# Mutating a minibinder against a Salmonella acid phosphatase

The target was the class B acid phosphatase of Salmonella enterica.

Target sequence: MAVGFDIDDTVLFSSPGFWRGKKTYSPDSDDYLKNPAFWEKMNNGWDEFSIPKEVARQLIDMHVRRGDSIYFVTGRSQTKTETVSKTLADNFHIPAANMNPVIFAGGEYESGDFRRRR

Starting minibinder: MRVRVRIIPKTPGADPELVKDLFRERGIAIEPSDNEITLEFNSRPDEEDLEIVRDYFQEEIGEETNPGSRRDADGNLFDLEFTPL

The two are predicted to dock like this:
């Protein structure tokens, strides 16, 4: 069985990283969401101060115990490298056999259109 | 890795429950006592990471509990003390 989860505001409280990005790159606008430099930071370290949500811990644990394959899908822009997959596996104690790399938004779902995607 | 957050009222009328509600609404609160929240991080955050999280919540507290105040630290009704456990 396969199950998919969104990341931000679904399984991780990641607002501090996005807040840091806004303060660093575009304090008076949302332009940081279109800035590749922000996404490089966000995807490669800034989830170290994200906090797993309690209900997500319980839900993912149930699926892991069933032997389900766990997928994460995000609207974040893709970067050449990412540590988000490792952070999620560690946070939720997902064995390698159940874990899959995060699926980032592709060209048709660019993060610059993040707030318009539905 | 667990981090203790102590909620320190700056005035006698500042109720810690207002701060606890912010953590509850975000689904991250572990509440061992009246003035305390425990946060469970994925890894061991360093001091810089903890200050980012603290500053984020200090701004959120200021906006939620004292609307219209300046965003400097003097506008907050609470201080948060983060201690790795």
């Amino acid at each position: 069985m396969a199950v998919g989860f969104d990341i931000d505001d679904t399984v991780l409280f990641s607002s501090p990283g996005f807040w840091r990005g806004k303060k660093t790159y575009s304090p008076d606008s949302d332009d940081y969401l279109k800035n590749p430099a922000f996404w490089e930071k966000m995807n490669n370290g800034w989830d170290e101060f994200s906090i797993p949500k309690e209900v997500a811990r319980q839900l993912i644990d149930m699926h892991v115990r069933r032997g389900d394959s766990i997928y994460f899908v995000t609207g974040r822009s893709q970067t050449k490298t990412e540590t988000v997959s490792k952070t999620l596996a560690d946070n939720f104690h997902i064995p390698a056999a159940n874990m899959n790399p995060v699926i980032f938004a592709g060209g048709e779902y660019e993060s610059g259109d993040f707030r318009r995607r539905r | 890795m667990r981090v203790r957050v102590r909620i320190i009222p700056k005035t006698p009328g500042a109720d810690p429950e207002l701060v606890k509600d912010l953590f509850r609404e975000r689904g991250i609160a572990i509440e061992p006592s009246d003035n305390e929240i425990t946060l469970e991080f994925n890894s061991r955050p360093d001091e810089e990471d903890l200050e980012i999280v603290r500053d984020y919540f200090q701004e959120e507290i200021g906006e939620e509990t004292n609307p219209g105040s300046r965003r400097d630290a003097d506008g907050n009704l609470f201080d948060l003390e983060f201690t790795p456990l």

All structures and binding changes were computed rather than measured, and reflect how a structure prediction model judged each variant's interface.

## 1. Y56→W

Y56→W left predicted affinity about the same. In the binder's second helix, Y56 lay against the target's F13, S15, P16 and W19, and the larger tryptophan covered that same patch. Binder N42 gained a backbone hydrogen bond with target S50, while binder E59 lost its hydrogen bond to target W19. Either aromatic ring seemed to suit this largely nonpolar surface. The starting design remained the running best.

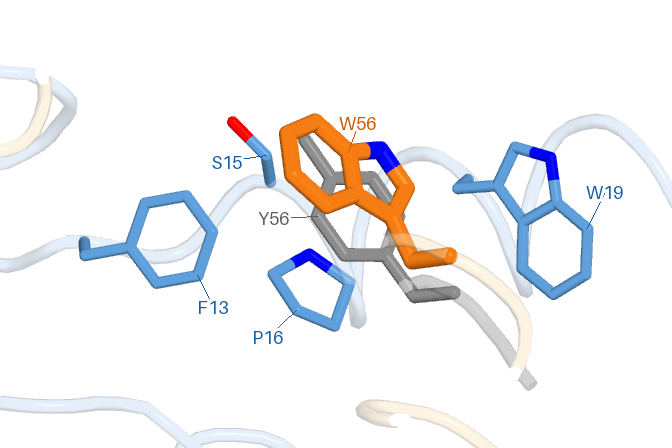
Y56→W beside target F13, S15, P16 and W19, with the old side chain in gray, the new one in orange and target residues in blue. The close-ups each come from a single predicted structure, whose polar contacts are dashed; the text follows the consensus of the predictions, so the two can differ.

## 2. R71→W

R71→W was predicted to be harmless but brought no gain, and it was not kept. Neither arginine nor tryptophan made a lasting contact with the target from this binder loop, so the added hydrophobic surface presumably had no partner to bury itself against.

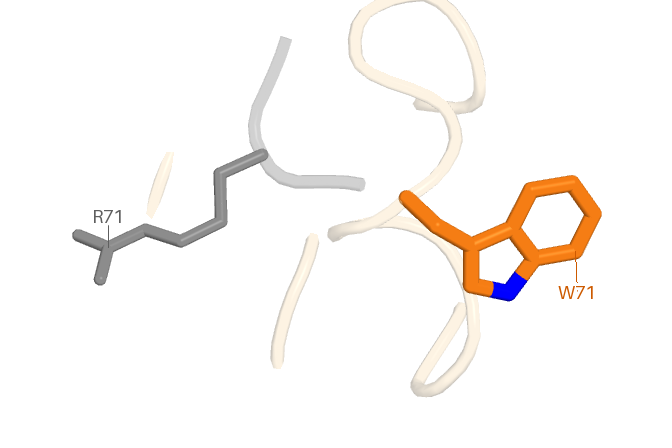
R71→W, with the old binder laid onto the new pose and no target residue near enough to draw.

## 3. E59→Y

Predicted affinity decreased with E59→Y, which was discarded. The glutamate, in the binder's second helix, had rested against target W19 and hydrogen-bonded to it. Tyrosine can in principle stack with tryptophan, but this variant could not be placed reliably on the target, leaving the cause of the loss unclear.

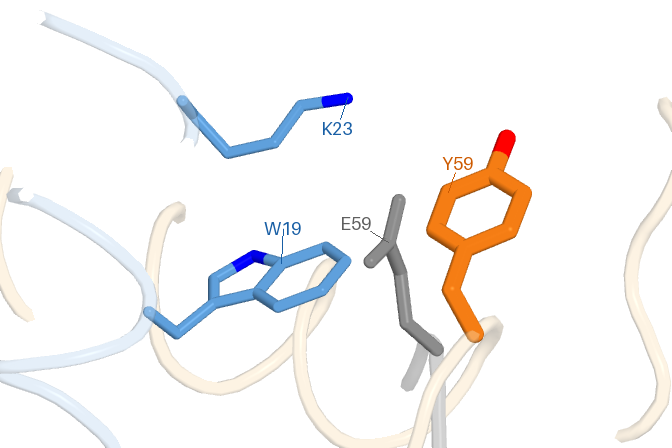
E59→Y with target W19 and K23.

## 4. E48→L

E48→L made little difference to predicted binding and was set aside. Binder E48, in the second helix, had formed a salt bridge with target R20, whereas leucine leaned on target F49. Binder D49 also ceased to sit near the like-charged target E48. These changes may have offset the missing salt bridge, or the bridge may have contributed little.

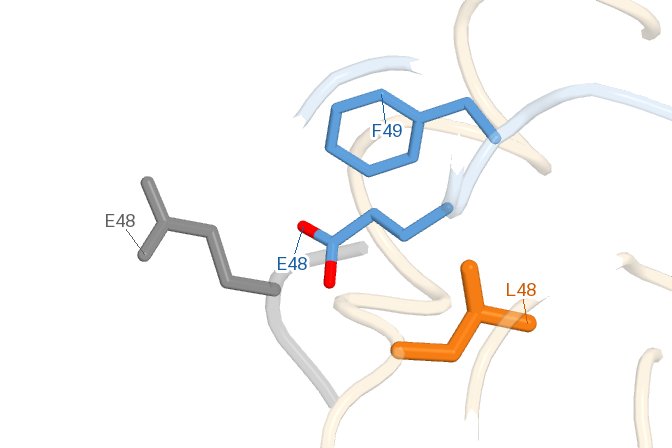
Binder mutation E48→L with target E48 and F49, the old binder superimposed on the new pose.

## 5. I28→Y/D49→F

The I28→Y/D49→F variant was predicted to bind more weakly and was dropped. Binder loop residue I28 had nestled against target F13 and I51, while D49, in the binder's second helix, had touched target F49 close to the target's acidic E48. The variant's position on the target was uncertain. The bulky rings may have crowded the interface, but neither mutation could be blamed individually.

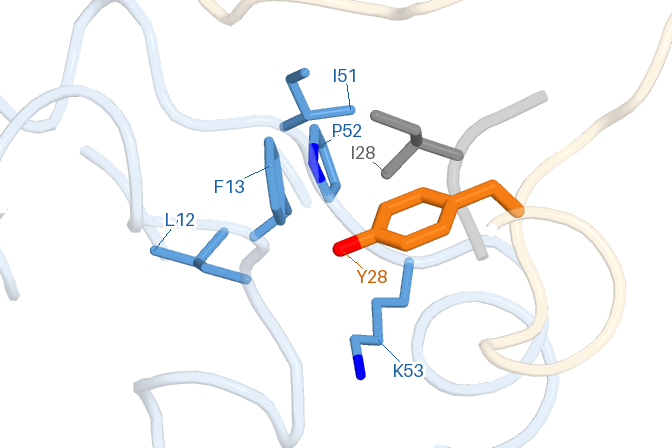
I28→Y with target L12, F13, I51, P52 and K53.

## 6. E40→Y/N42→D

E40→Y/N42→D produced a predicted loss and was not carried forward. E40, on the binder's second strand, had sat near the like-charged target E54, and binder loop residue N42 had contacted target T87 and N91. No dependable arrangement emerged for the variant. An aspartate near target D90 might have introduced fresh repulsion, though the mutations' separate effects remained unknown.

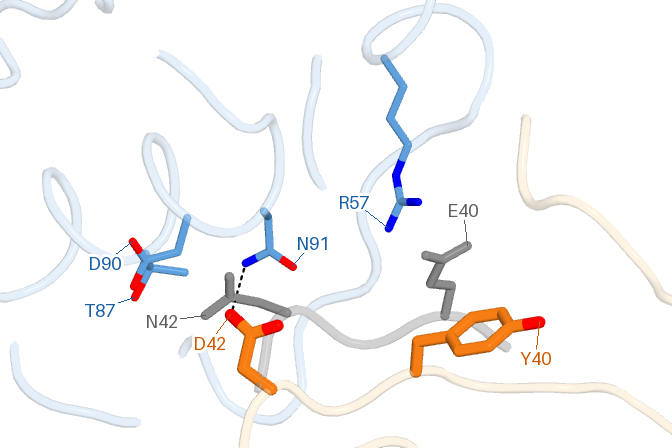
E40→Y/N42→D with target R57, T87, D90 and N91.

## 7. E59→G

Predicted affinity held steady with E59→G, and the running best was unchanged. Glycine gave up the glutamate's packing and hydrogen bond with target W19. Meanwhile, binder N42 gained hydrogen bonding to the backbone of target S50, and binder D55 formed a salt bridge with target K23. The glutamate thus looked dispensable, suggesting that tyrosine had fared poorly here because of what it added.

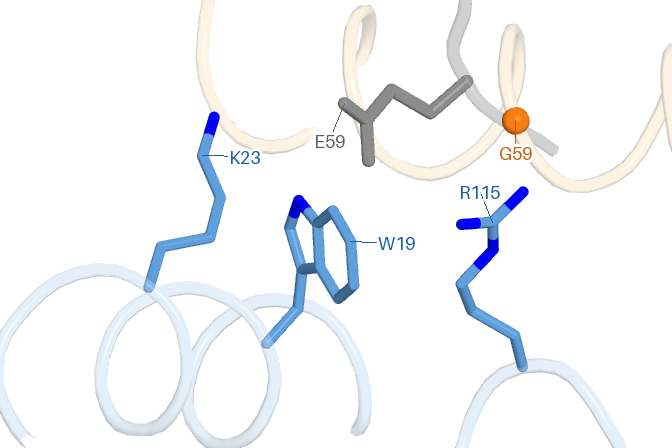
E59→G with target W19, K23 and R115.

## 8. E48→D/E59→G

Together, E48→D/E59→G were predicted to be neutral, and neither was kept. The shortened helix residues no longer engaged the target, giving up the salt bridge to its R20 and the hydrogen bond to its W19. Binder I52 also came away from target F49, and binder D55 from target W19. The result suggested that none of these contacts was a main support of the interface.

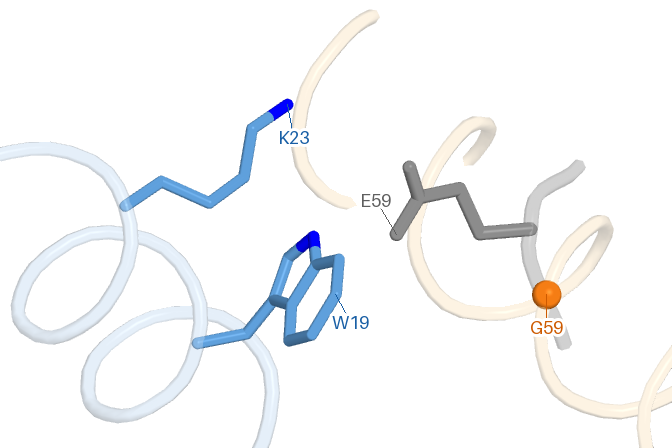
E59→G in the double variant, with target W19 and K23.

## 9. F57→W

F57→W gave neither a predicted gain nor a loss, so phenylalanine stayed. From the binder's second helix, both rings pressed against target F13. Tryptophan found no additional partner, and binder I52 lost touch with target F49. Phenylalanine apparently supplied as much aromatic surface as this spot could use.

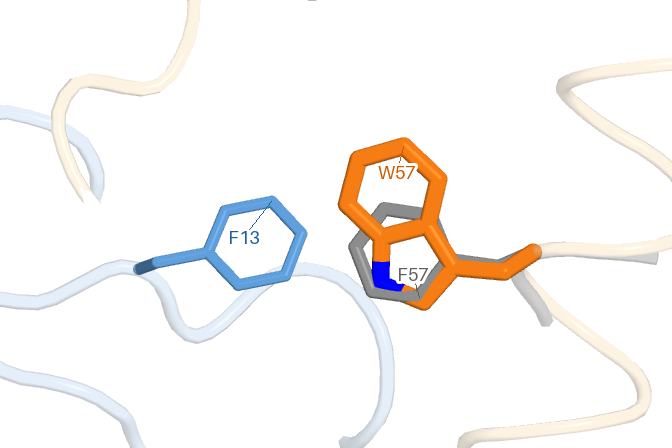
F57→W with target F13.

## 10. I28→L

I28→L was predicted to be harmful and was rejected. Leucine met target F13 and I51 from the binder loop just as isoleucine had, so the contacts alone did not explain the result. Isoleucine branches closer to the backbone, and that shape may have fitted the patch or steadied the loop better.

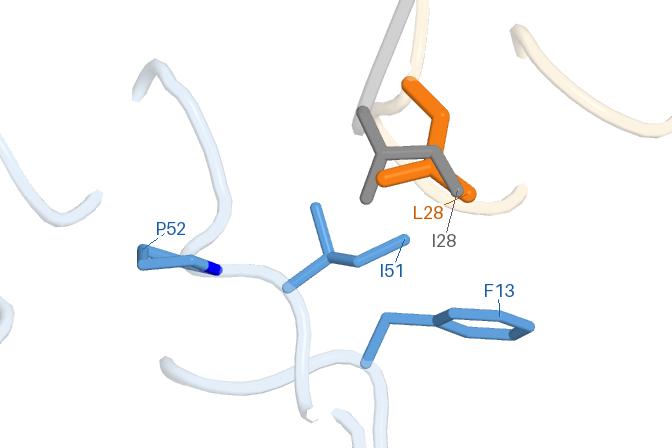
I28→L with target F13, I51 and P52.

## 11. D49→M

With D49→M, predicted affinity was essentially unchanged, and the mutation was not adopted. Methionine preserved the contact with target F49 and removed a negative charge beside target E48. Binder R26 gained a backbone hydrogen bond to target K53, and binder N42 reached target E48 and the backbone of S50. However, binder I52 and V53 both parted from target F49, which may have cancelled any benefit.

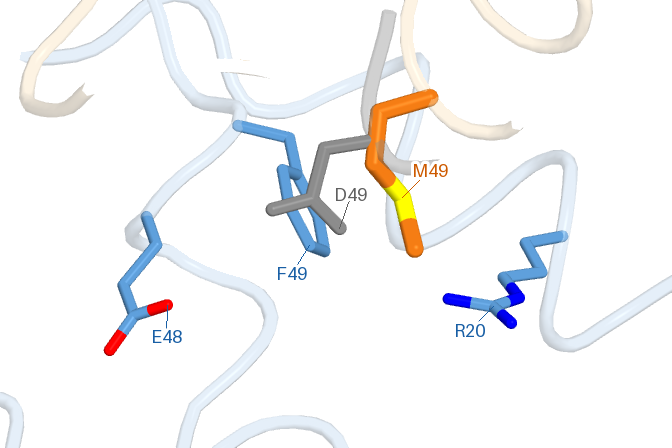
D49→M with target R20, E48 and F49.

## 12. I52→G

I52→G was predicted to be harmless, though it did not displace the running best. Isoleucine had reached from the binder's second helix to target W19, R20 and F49, whereas glycine only grazed W19. The salt bridge between binder E48 and target R20 also disappeared. Although it looked well connected, this side chain seemed to contribute little.

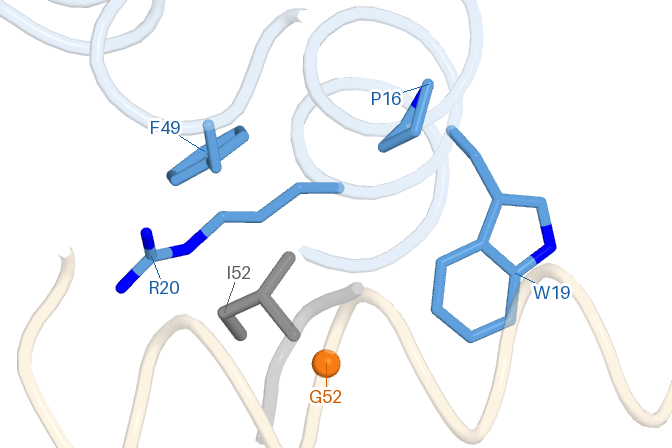
I52→G with target P16, W19, R20 and F49.

## 13. F57→E

F57→E caused a large predicted loss and was discarded. Binder F57 had lain against target F13, and with glutamate in its place the binder could not be positioned with any certainty. Since tryptophan had been tolerated, the position probably needed a large nonpolar group. A carboxylate is costly to bury beside a phenyl ring and might also have unsettled the binder's own fold.

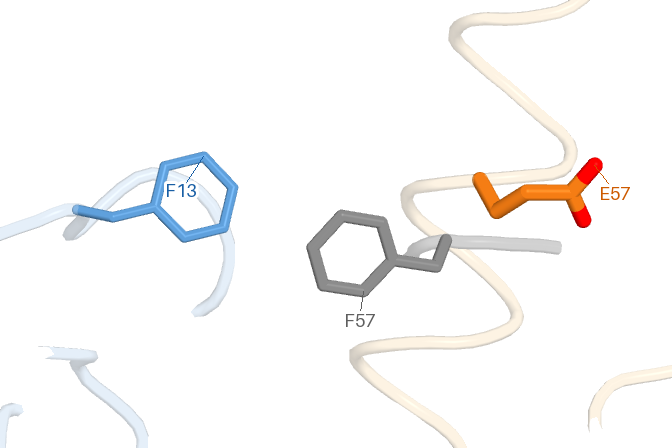
F57→E with target F13.

## 14. S43→P/D46→S

Predicted affinity increased with S43→P/D46→S, which became the running best. In this binder loop, S43 had only brushed target E48, whereas proline settled against it. Position 46 had no consistent target contact before or after. Binder N42 gained a hydrogen bond to the backbone of target D90, and binder F57 reached target I51. Proline may have stiffened the loop, and losing the aspartate may have suited the acidic target surface nearby, but neither mutation was tested alone.

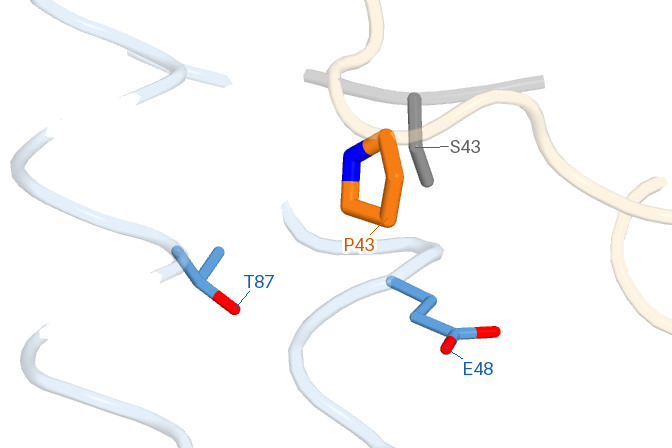
S43→P with target E48 and T87.

## 15. D49→T

Added to S43→P/D46→S, D49→T brought a predicted gain and was carried forward. Aspartate had placed a like charge beside target E48. Threonine instead touched that glutamate and hydrogen-bonded to it, while still contacting target F49. The variant came out ahead despite losing contacts from binder F41, P43 and E48 to target F49, E48 and R20, respectively.

Methionine had also removed the charge, without benefit, so threonine's compact shape or hydroxyl may have mattered. That comparison was imperfect, because methionine had been tried before the loop changed.

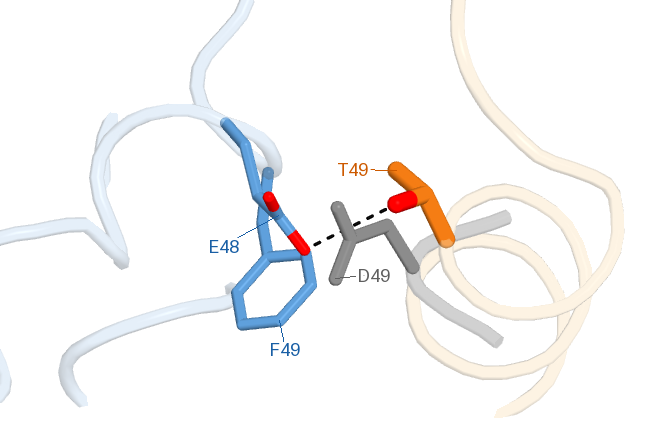
D49→T with target E48 and F49.

## 16. V53→Y

V53→Y decreased predicted affinity, and valine was retained. From the binder's second helix, valine had touched target F49. Tyrosine spread across target F13, P16, F49 and I51 and hydrogen-bonded to the backbone of F49, while binder L39, E48 and I52 regained contacts. But binder N42 lost its hold on target D90 and N91, and binder F57 left target I51. The large ring may have shifted the binder away from more useful interactions.

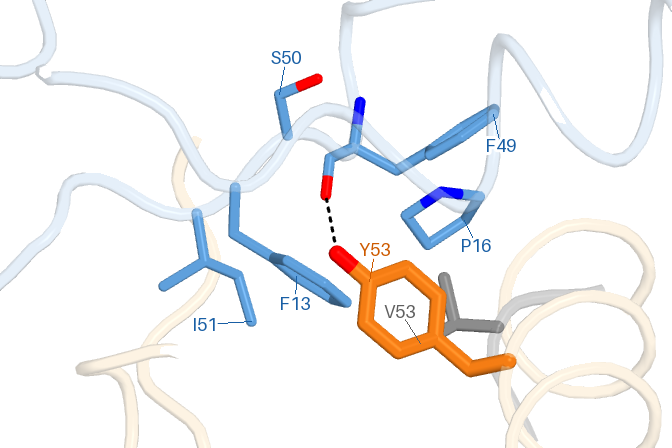
V53→Y with target F13, P16, F49, S50 and I51.

## 17. A29→L

The A29→L variant was predicted to bind about as well as the running best and was not kept. Alanine, in a binder loop, had made no stable target contact, and leucine merely skimmed target E54, a poor partner for a hydrocarbon side chain. Binder E40 also came near that like-charged glutamate.

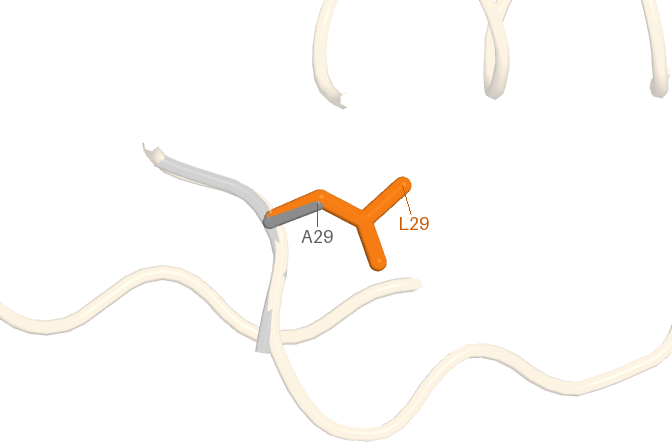
A29→L, with no target residue close enough to be drawn.

## 18. I52→T

No clear change in predicted affinity followed I52→T, so isoleucine stayed. Threonine kept the contact with target F49 but not the one with target R20, and binder L39 picked up target I51. As with glycine, the result suggested that this helix position did not require a large hydrophobic side chain.

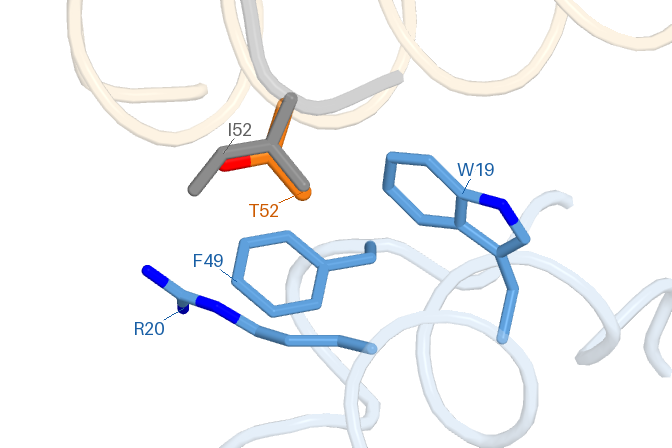
I52→T with target W19, R20 and F49.

## 19. E60→L

The E60→L variant was predicted to bind more tightly and became the running best. Glutamate, in the binder's second helix, had scarcely reached target F13, whereas leucine lay against target R118. Binder R26 gained a hydrogen bond to that arginine's backbone, and binder I30 and L39 met target E54 and I51, respectively. Arginine has a nonpolar stretch below its charged tip, which leucine may have used to draw it into the interface. The hydrogen bond from binder T49 to target E48 vanished, suggesting that it was not essential.

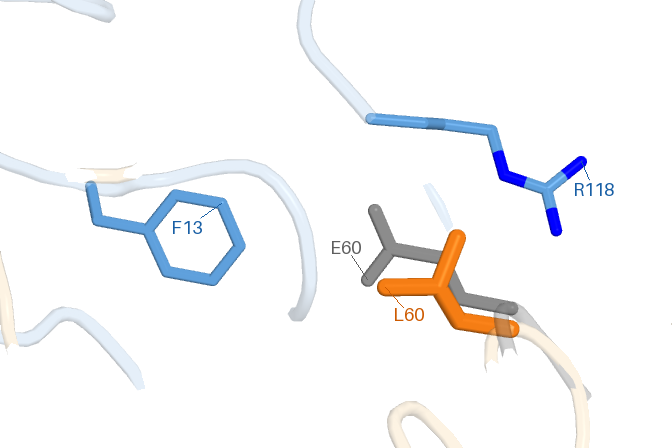
E60→L with target F13 and R118.

## The resulting design and what the target favored

The best design overall carried S43→P/D46→S/D49→T/E60→L. It was predicted to bind far more tightly than the starting design, and its interface was modelled with confidence.

Final minibinder: MRVRVRIIPKTPGADPELVKDLFRERGIAIEPSDNEITLEFNPRPSEETLEIVRDYFQELIGEETNPGSRRDADGNLFDLEFTPL

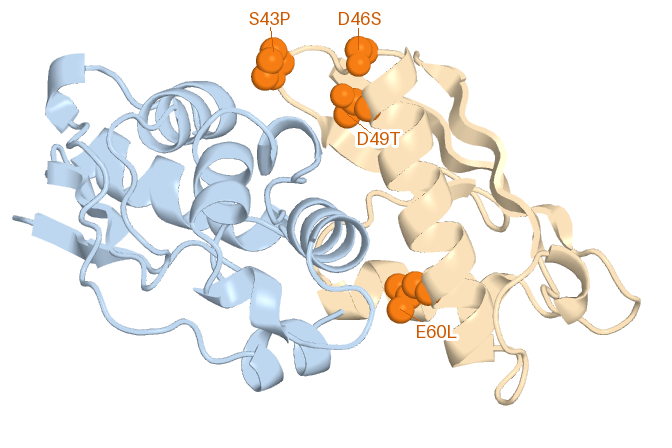
The whole final complex, with the target in pale blue, the binder in pale orange and side chains that differ from the start as orange spheres.

The predictions favored a binder that covered the target's nonpolar F13, P16, W19, F49 and I51 with closely fitting side chains. On the binder, that meant isoleucine at 28, a compact valine at 53, and aromatic rings at 56 and 57, where tryptophan was tolerated but added nothing. Around this center, they favored a small, uncharged threonine at binder position 49, near target E48, and leucine at 60, against target R118. They also favored the binder's P43 and S46 as a pair, in the loop where N42 hydrogen-bonded to target D90 and N91.

Binder positions 29, 48, 52 and 71 were indifferent to the substitutions tried. The predictions weighed most heavily against glutamate at binder position 57, and also against tyrosine at 53 or 59, the pairs I28→Y/D49→F and E40→Y/N42→D, and even the conservative leucine at 28. On this target, they rewarded side chains of suitable shape and charge more than added bulk.